Designing a minibinder against an HMA domain-containing protein

The target, an HMA domain-containing protein from Micrococcaceae: MTTHASPASLAAPADDRQDWQTRVLSVPGLDGAAPIGGGCCAIAADDAVREELESWPGITVENIDSAAEIVTVRLQRGESGRLADAVEAVRDLGFPGAGATTL

The starting design, a 70-residue minibinder: QKNKEEIRERYRKYYKKNENQLERLEFILEYLREQASSGDSSYYKEEIERLTKRIRRLYRMKIELKRLLA

Folding the sequences together gives this model.
């Protein structure tokens, strides 16, 4: 079977597949978190989380509930590997317990 | 063609966001490195390490975005 032909490359972005998956991230420590960035350039923690997560196409932050320490994201189909990157990014912001809440 | 341009415009926006974020984070990294070298370095070491990981990830994303825009 010769299915190695990329179906139009990953840029198949011309596709308008609006297939989004909703995933929930648990971010322990987000409630009442100090601004992130240190020094003169710190921004609110929820803004930092949103910015970090949305720096790549295929991840959209639908909601951040800081009090519940939950971040709801939408992942574009075909970009599911982005969830691992998103979790790693949030951990690198200073939330080492961050992770996806549903298997 | 039109759809292709819309998608490229999206990636270009993300590329610009990436550049802006890298610029900001690299500035903060230099600040932290200067603080670590002129004072108590242990407090800054963990922050520098975390920031370096974030910057490295953004460069990987930048390379991928650049490839998608080519």
């Amino acid at each position: 079977m010769t299915t190695h032909a990329s179906p139009a490359s990953l840029a198949a972005p011309a596709d308008d597949r609006q297939d989004w998956q909703t995933r929930v991230l648990s971010v322990p420590g987000l409630d009442g978190a100090a601004p992130i960035g240190g020094g003169c350039c710190a921004i609110a923690a929820d803004d930092a989380v949103r910015e970090e997560l949305e720096s790549w196409p295929g991840i959209t932050v639908e909601n951040i509930d800081s009090a519940a320490e939950i971040v709801t994201v939408r992942l574009q189909r075909g970009e599911s590997g982005r969830l691992a990157d998103a979790v790693e990014a949030v951990r690198d912001l200073g939330f080492p317990g961050a992770g996806a809440t549903t298997l | 063609q039109k759809n292709k341009e819309e998608i490229r415009e999206r990636y270009r926006k993300y590329y610009k966001k990436n550049e802006n974020q890298l610029e900001r984070l690299e500035f903060i990294l230099e600040y932290l490195r200067e603080q670590a070298s002129s004072g108590d370095s242990s407090y800054y070491k963990e922050e520098i390490e975390r920031l370096t990981k974030r910057i490295r990830r953004l460069y990987r994303m930048k390379i991928e975005l650049k490839r998608l825009l080519a």

The binder's two helices lie against an acidic target helix bearing E51, E52, E54 and S55, the adjoining W56–P57 loop, and another helix bearing A89, D92 and L93. All structures and outcomes here are computed, not measured. Each variant is compared with the working design, the best so far, and substitutions always refer to the binder.

Problem: Binder Y14 rests on target S55 and P57, L58 grazes S55, and M61 lies against W56. What do Y14F, L58I and M61L do together?

Solution: Predicted affinity falls, and the binder has no reliable placement. These conservative changes cannot be judged separately.

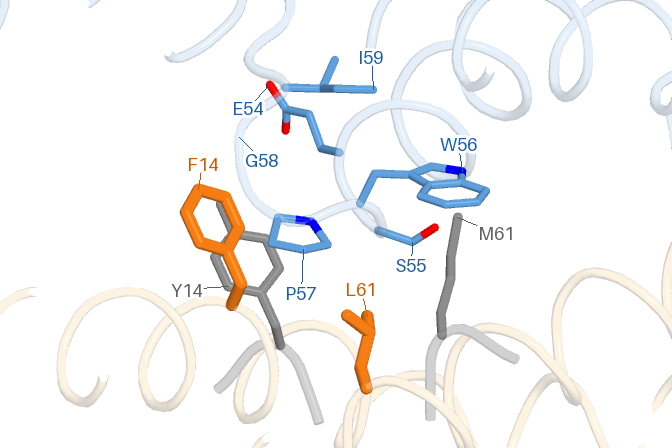
Y14F and M61L near target S55, W56 and P57, with old side chains gray, new ones orange and target residues blue. These views use one predicted model apiece and draw its polar contacts as dashes; the description keeps to bonds found in a majority of the models.

Problem: Binder R57 forms salt bridges with target E52 and D92 and touches A89. Can R57K do the same job?

Solution: The modelled interaction gets weaker and its geometry uncertain. Lysine keeps the charge, so arginine's reach and broad hydrogen-bonding head probably matter.

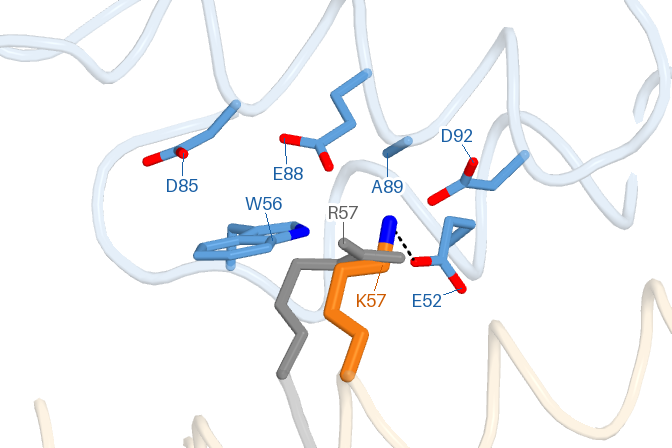
R57K near target E52, A89 and D92.

Problem: Binder R24 pairs with target E51, E64 brushes W56, and L65 sits on P57. How do R24N, E64I and L65F fare?

Solution: The set is predicted to be damaging, with no dependable binding mode. Losing the charge pair is one possible cause.

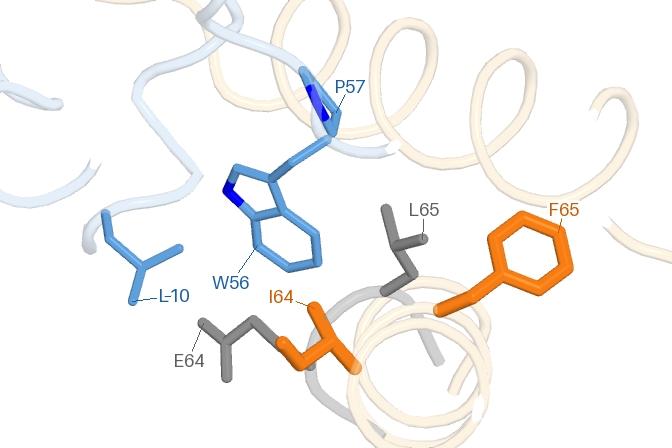
E64I and L65F overlaid on the working design's pose, near target W56 and P57.

Problem: Binder Y14 and L65 both meet target P57, while L68 has no lasting contact. What follows from Y14R, L65K and L68I?

Solution: Predicted affinity drops and the docking is unresolved. Two new charges may suit the nonpolar proline poorly, though neither is tested alone.

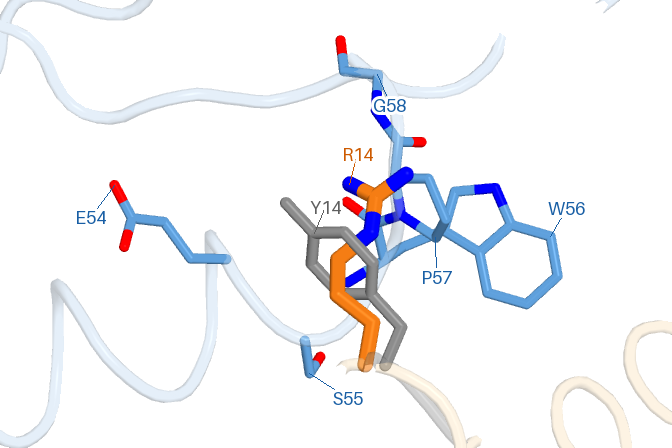
Y14R overlaid on the working design's pose, near target S55, W56 and P57.

Problem: What happens when R24L alone replaces the binder's salt-bridge partner for target E51?

Solution: The change is expected to reduce affinity, and no clear pose emerges. Leucine cannot pair with a carboxylate, which likely explains the loss.

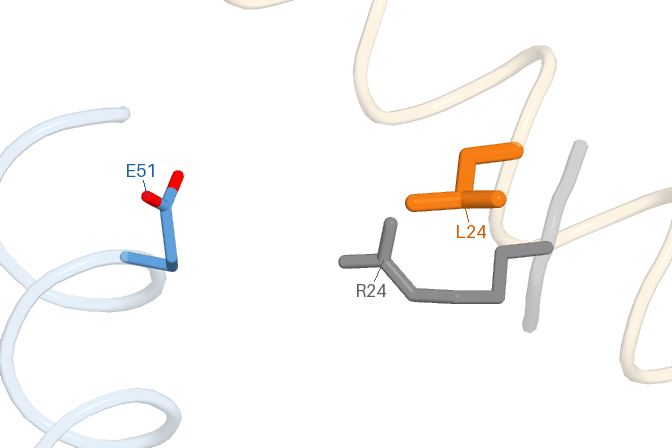
R24L beside target E51.

Problem: Binder Y11 packs against target P57. What is the effect of Y11S?

Solution: The variant is inferior by the score and cannot be placed reliably. Aromatic rings stack well on proline, and serine is probably too small to substitute.

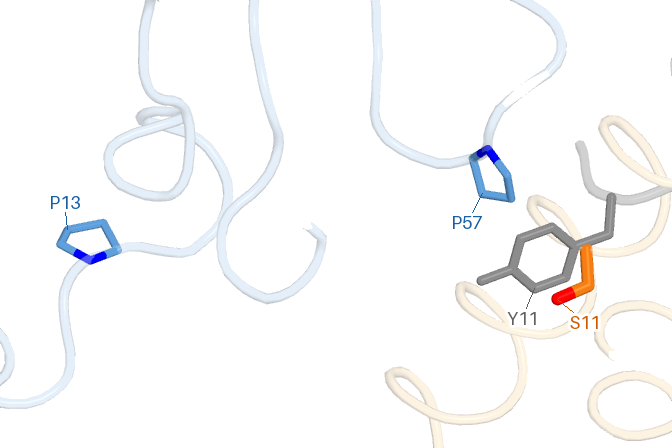
Y11S near target P13 and P57.

Problem: Binder R10 skims target Q76, I28 rests on C41, and E64 skims W56. What about R10Y, I28E and E64S?

Solution: The modelled interaction weakens, leaving the arrangement in doubt. A charge in the nonpolar contact with C41 is a plausible, unisolated cause.

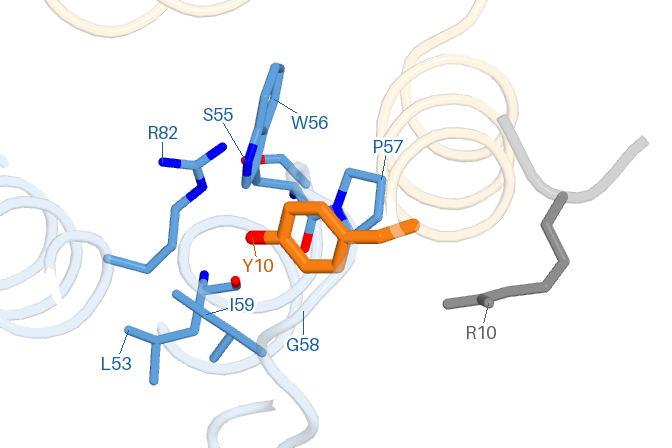
R10Y overlaid on the working design's pose, near target W56, P57 and R82.

Problem: Binder R54 bridges to target E52 and lies on L93, L65 meets P57, and L68 has no stable partner. How do R54K, L65V and L68Y compare?

Solution: Together they are predicted to be damaging, and the complex is poorly defined. Shorter side chains at 54 and 65 might each reach their partners less well.

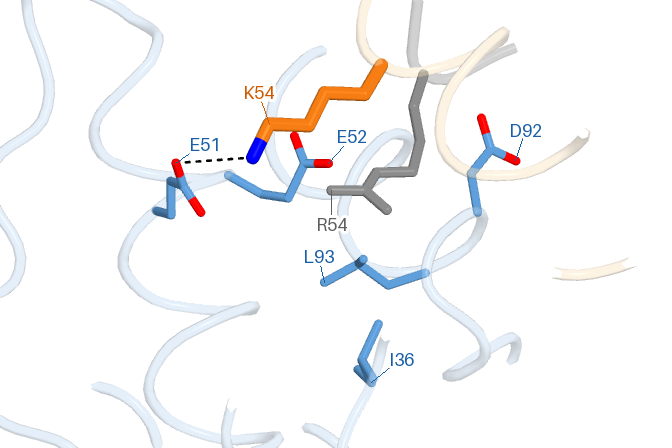
R54K near target E52, D92 and L93.

Problem: Binder R57 links target E52 and D92. What does neutral R57Q do?

Solution: Predicted affinity falls, without a trustworthy pose. As with lysine, the result suggests that these acids favor arginine's combination of charge and shape.

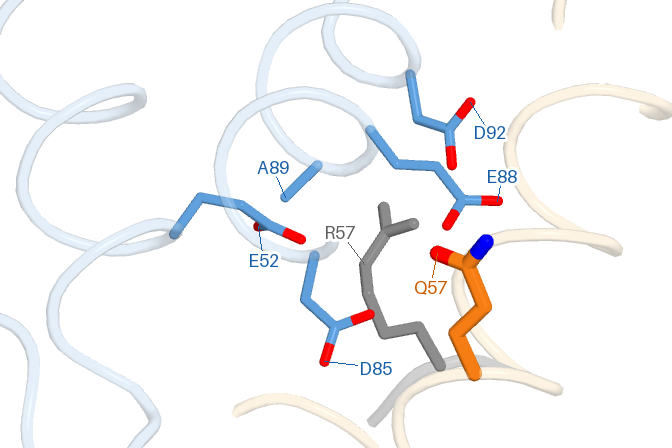
R57Q overlaid on the working design's pose, near target E52, A89 and D92.

Problem: Binder L58 only grazes target S55. Does L58T matter?

Solution: It is expected to reduce affinity, and the placement becomes unclear. So slight a contact does not explain this, but β-branched threonine, like the earlier isoleucine, may disturb the binder's helix packing.

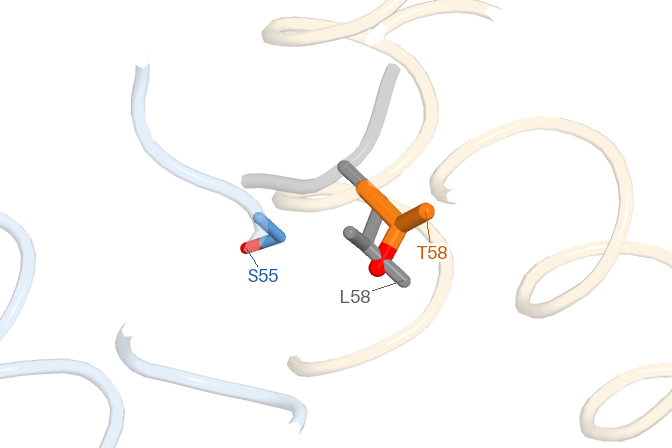
L58T beside target S55.

Problem: Binder R24 faces target E51. How does reversing its charge with R24E play out?

Solution: The modelled interaction gets weaker, with no convincing docking. Like charges probably repel, and all three replacements here remove the same salt bridge.

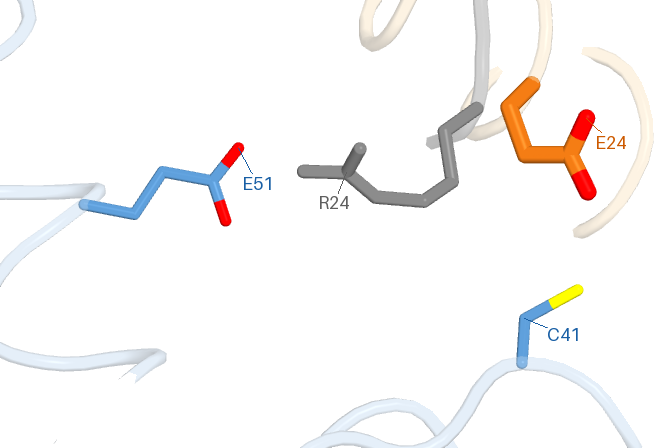
R24E overlaid on the working design's pose, near target C41 and E51.

Problem: Binder R50 makes glancing contact with target D92 and G94. What does R50H bring?

Solution: The variant is inferior by the score, and its orientation is uncertain. Arginine's faint contacts offer no clear explanation.

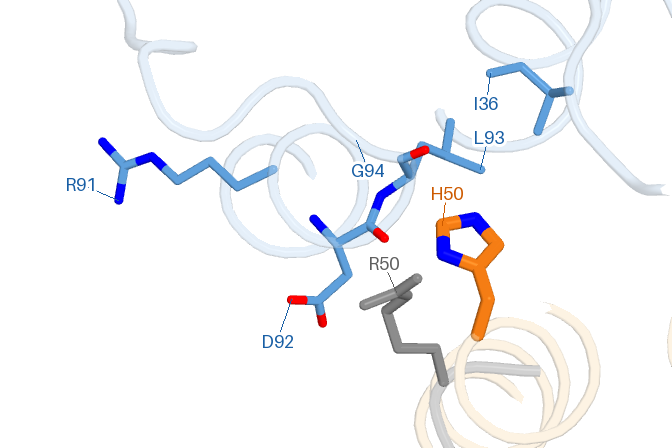
R50H near target D92, L93 and G94.

Problem: Binder R54 engages target E52 and L93. What results from R54N?

Solution: Predicted affinity declines and no firm pose remains. Short, neutral asparagine presumably supplies neither the salt bridge nor the packing.

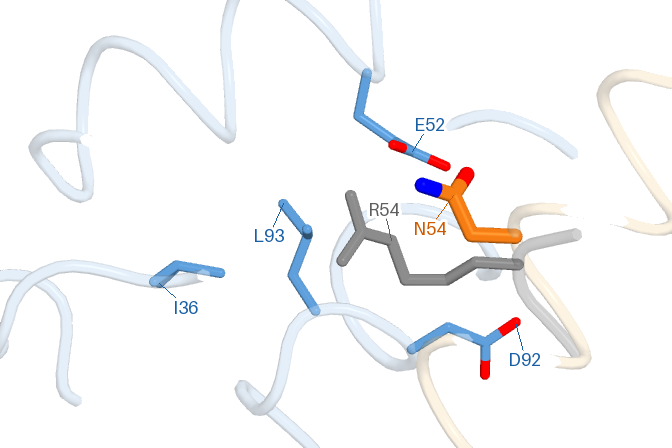
R54N overlaid on the working design's pose, near target E52, D92 and L93.

Problem: Binder K17 donates a hydrogen bond to the backbone of target E54. How is K17W received?

Solution: It is predicted to be damaging, with the binding mode unresolved. A rigid indole probably cannot mimic a flexible amine beside this acidic helix.

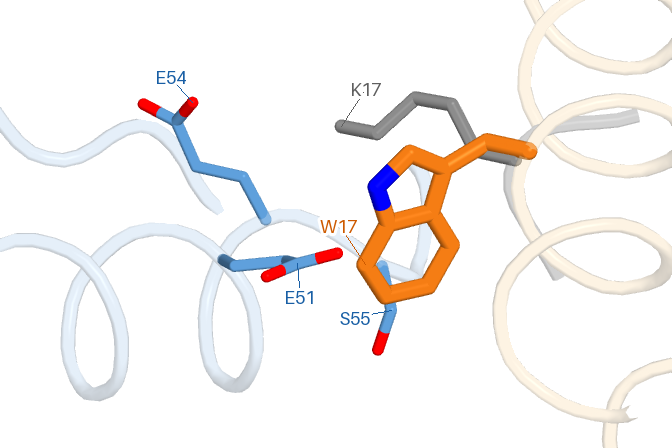
K17W near target E51, E54 and S55.

Problem: Binder Y14 covers target S55 and P57. What changes with Y14H?

Solution: The substitution is predicted to be tolerated, scoring about level, and is not kept. Histidine still packs against P57 and hydrogen-bonds to the S55 backbone, perhaps offsetting its smaller ring.

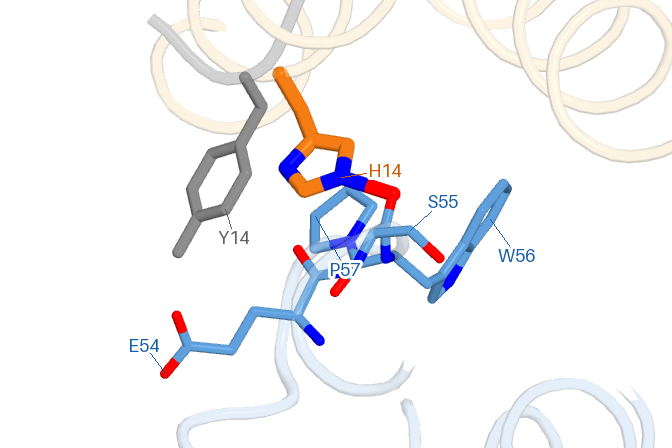
Y14H near target S55 and P57.

Problem: Binder R50 lies at the fringe of target D92 and G94. What does R50I do?

Solution: Predicted affinity rises sharply, and this becomes the working design. I50 packs against target L93, which likely suits a compact hydrophobic partner better than arginine or histidine.

The binder also shifts. Its R10 hydrogen-bonds to target Q76, its L32 meets G38, and its K53 gains a salt bridge with D92 as its R57 loses one.

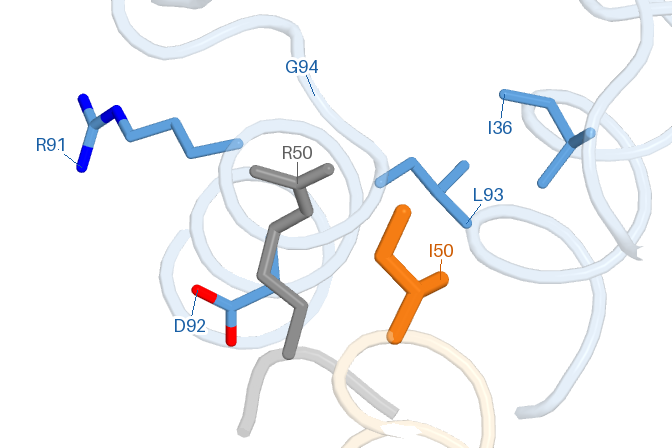
R50I near target D92, L93 and G94.

Problem: In the working design, binder M61 lies against target S55 and W56. What is the effect of M61R?

Solution: The modelled interaction gets much weaker, and the pose is no longer reliable. Methionine molds well to tryptophan, whereas burying a charge here is probably costly.

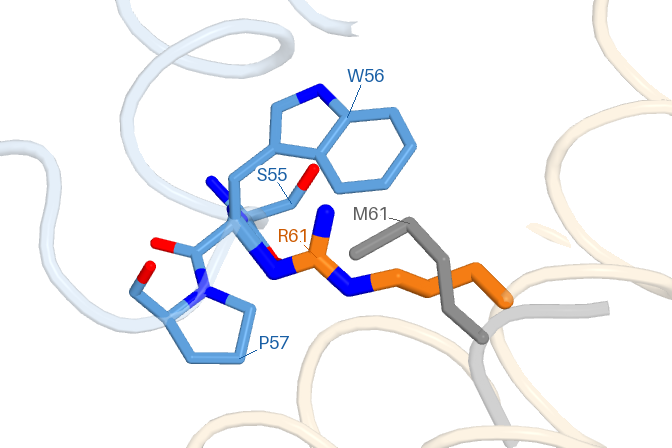
M61R near target S55, W56 and P57.

Problem: Binder K2 has no lasting contact, Y14 touches target S55, W56 and P57, and Q21 hydrogen-bonds to E51. How do K2M, Y14T and Q21L fare?

Solution: The trio is predicted to be advantageous and is carried forward. M2 brushes target Q76, T14 keeps contact with P57, and L21 packs against E51.

As the binder shifts, its K17 forms a salt bridge with target E54 and its N18 hydrogen-bonds to the S55 backbone. The bridge from binder K53 to D92 is lost, as is packing of binder E64 and L65 on W56. Smaller threonine may let the helix settle differently, but no single substitution can take the credit.

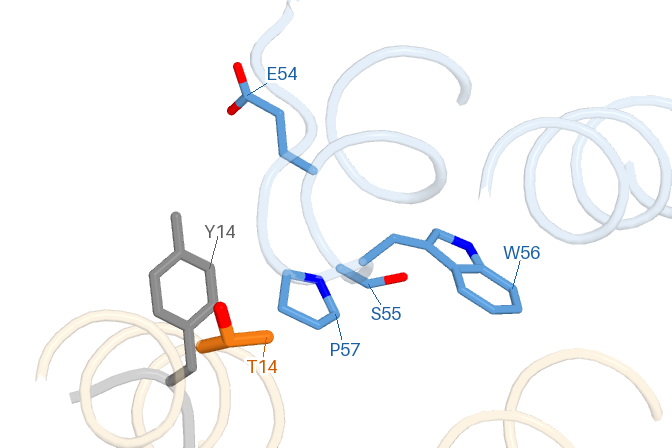
Y14T near target E54, S55, W56 and P57.

Problem: Binder R10 now packs against target Q76. What follows from R10M?

Solution: The substitution is expected to enhance affinity and is kept. M10 lies against both Q76 and E79, and binder M2 now packs against Q76 too. This patch seems to reward flexible nonpolar packing more than a positive charge.

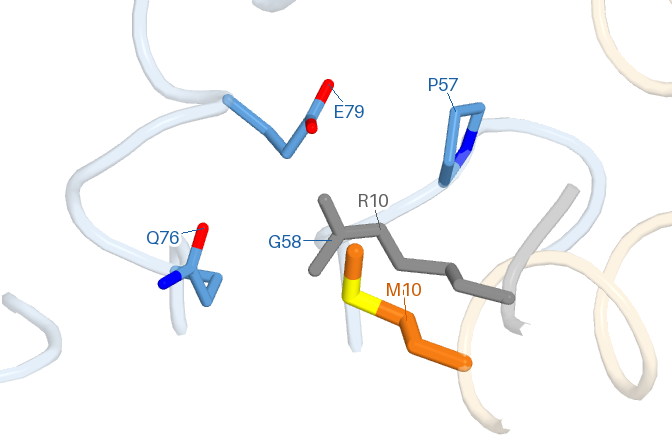
R10M near target Q76 and E79.

The best design overall carries K2M, R10M, Y14T, Q21L and R50I. It is far superior to the start by the score, and its interface is predicted with confidence.

Final sequence: QMNKEEIREMYRKTYKKNENLLERLEFILEYLREQASSGDSSYYKEEIEILTKRIRRLYRMKIELKRLLA

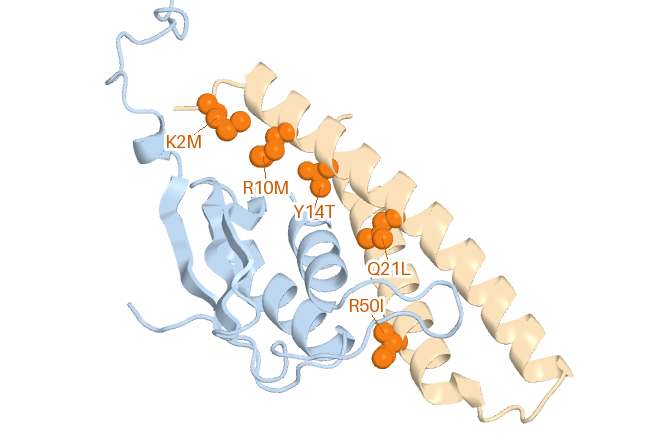
The final complex, with the target pale blue, the binder pale orange and side chains that differ from the start as orange spheres.

The predictions favor a binder that combines charge pairs with nonpolar packing. The target's acidic helix wants arginine at binder position 24 for E51, arginines at 54 and 57 for E52, and lysine at 17 for E54. Target L93 favors isoleucine at 50, the one single substitution with a large predicted gain, and Q76 and E79 favor methionine at 10.

The target's W56–P57 loop is best served by an aromatic ring at binder position 11 and methionine at 61, with leucine retained at 65. Position 14 is more permissive, accepting histidine or, alongside K2M and Q21L, threonine.

The predictions argue against removing the binder's salt-bridging arginines, even for lysine at 57. They also disfavor serine at 11, tryptophan at 17, histidine at 50, arginine at 61, and threonine at 58, although that position has little contact with the target.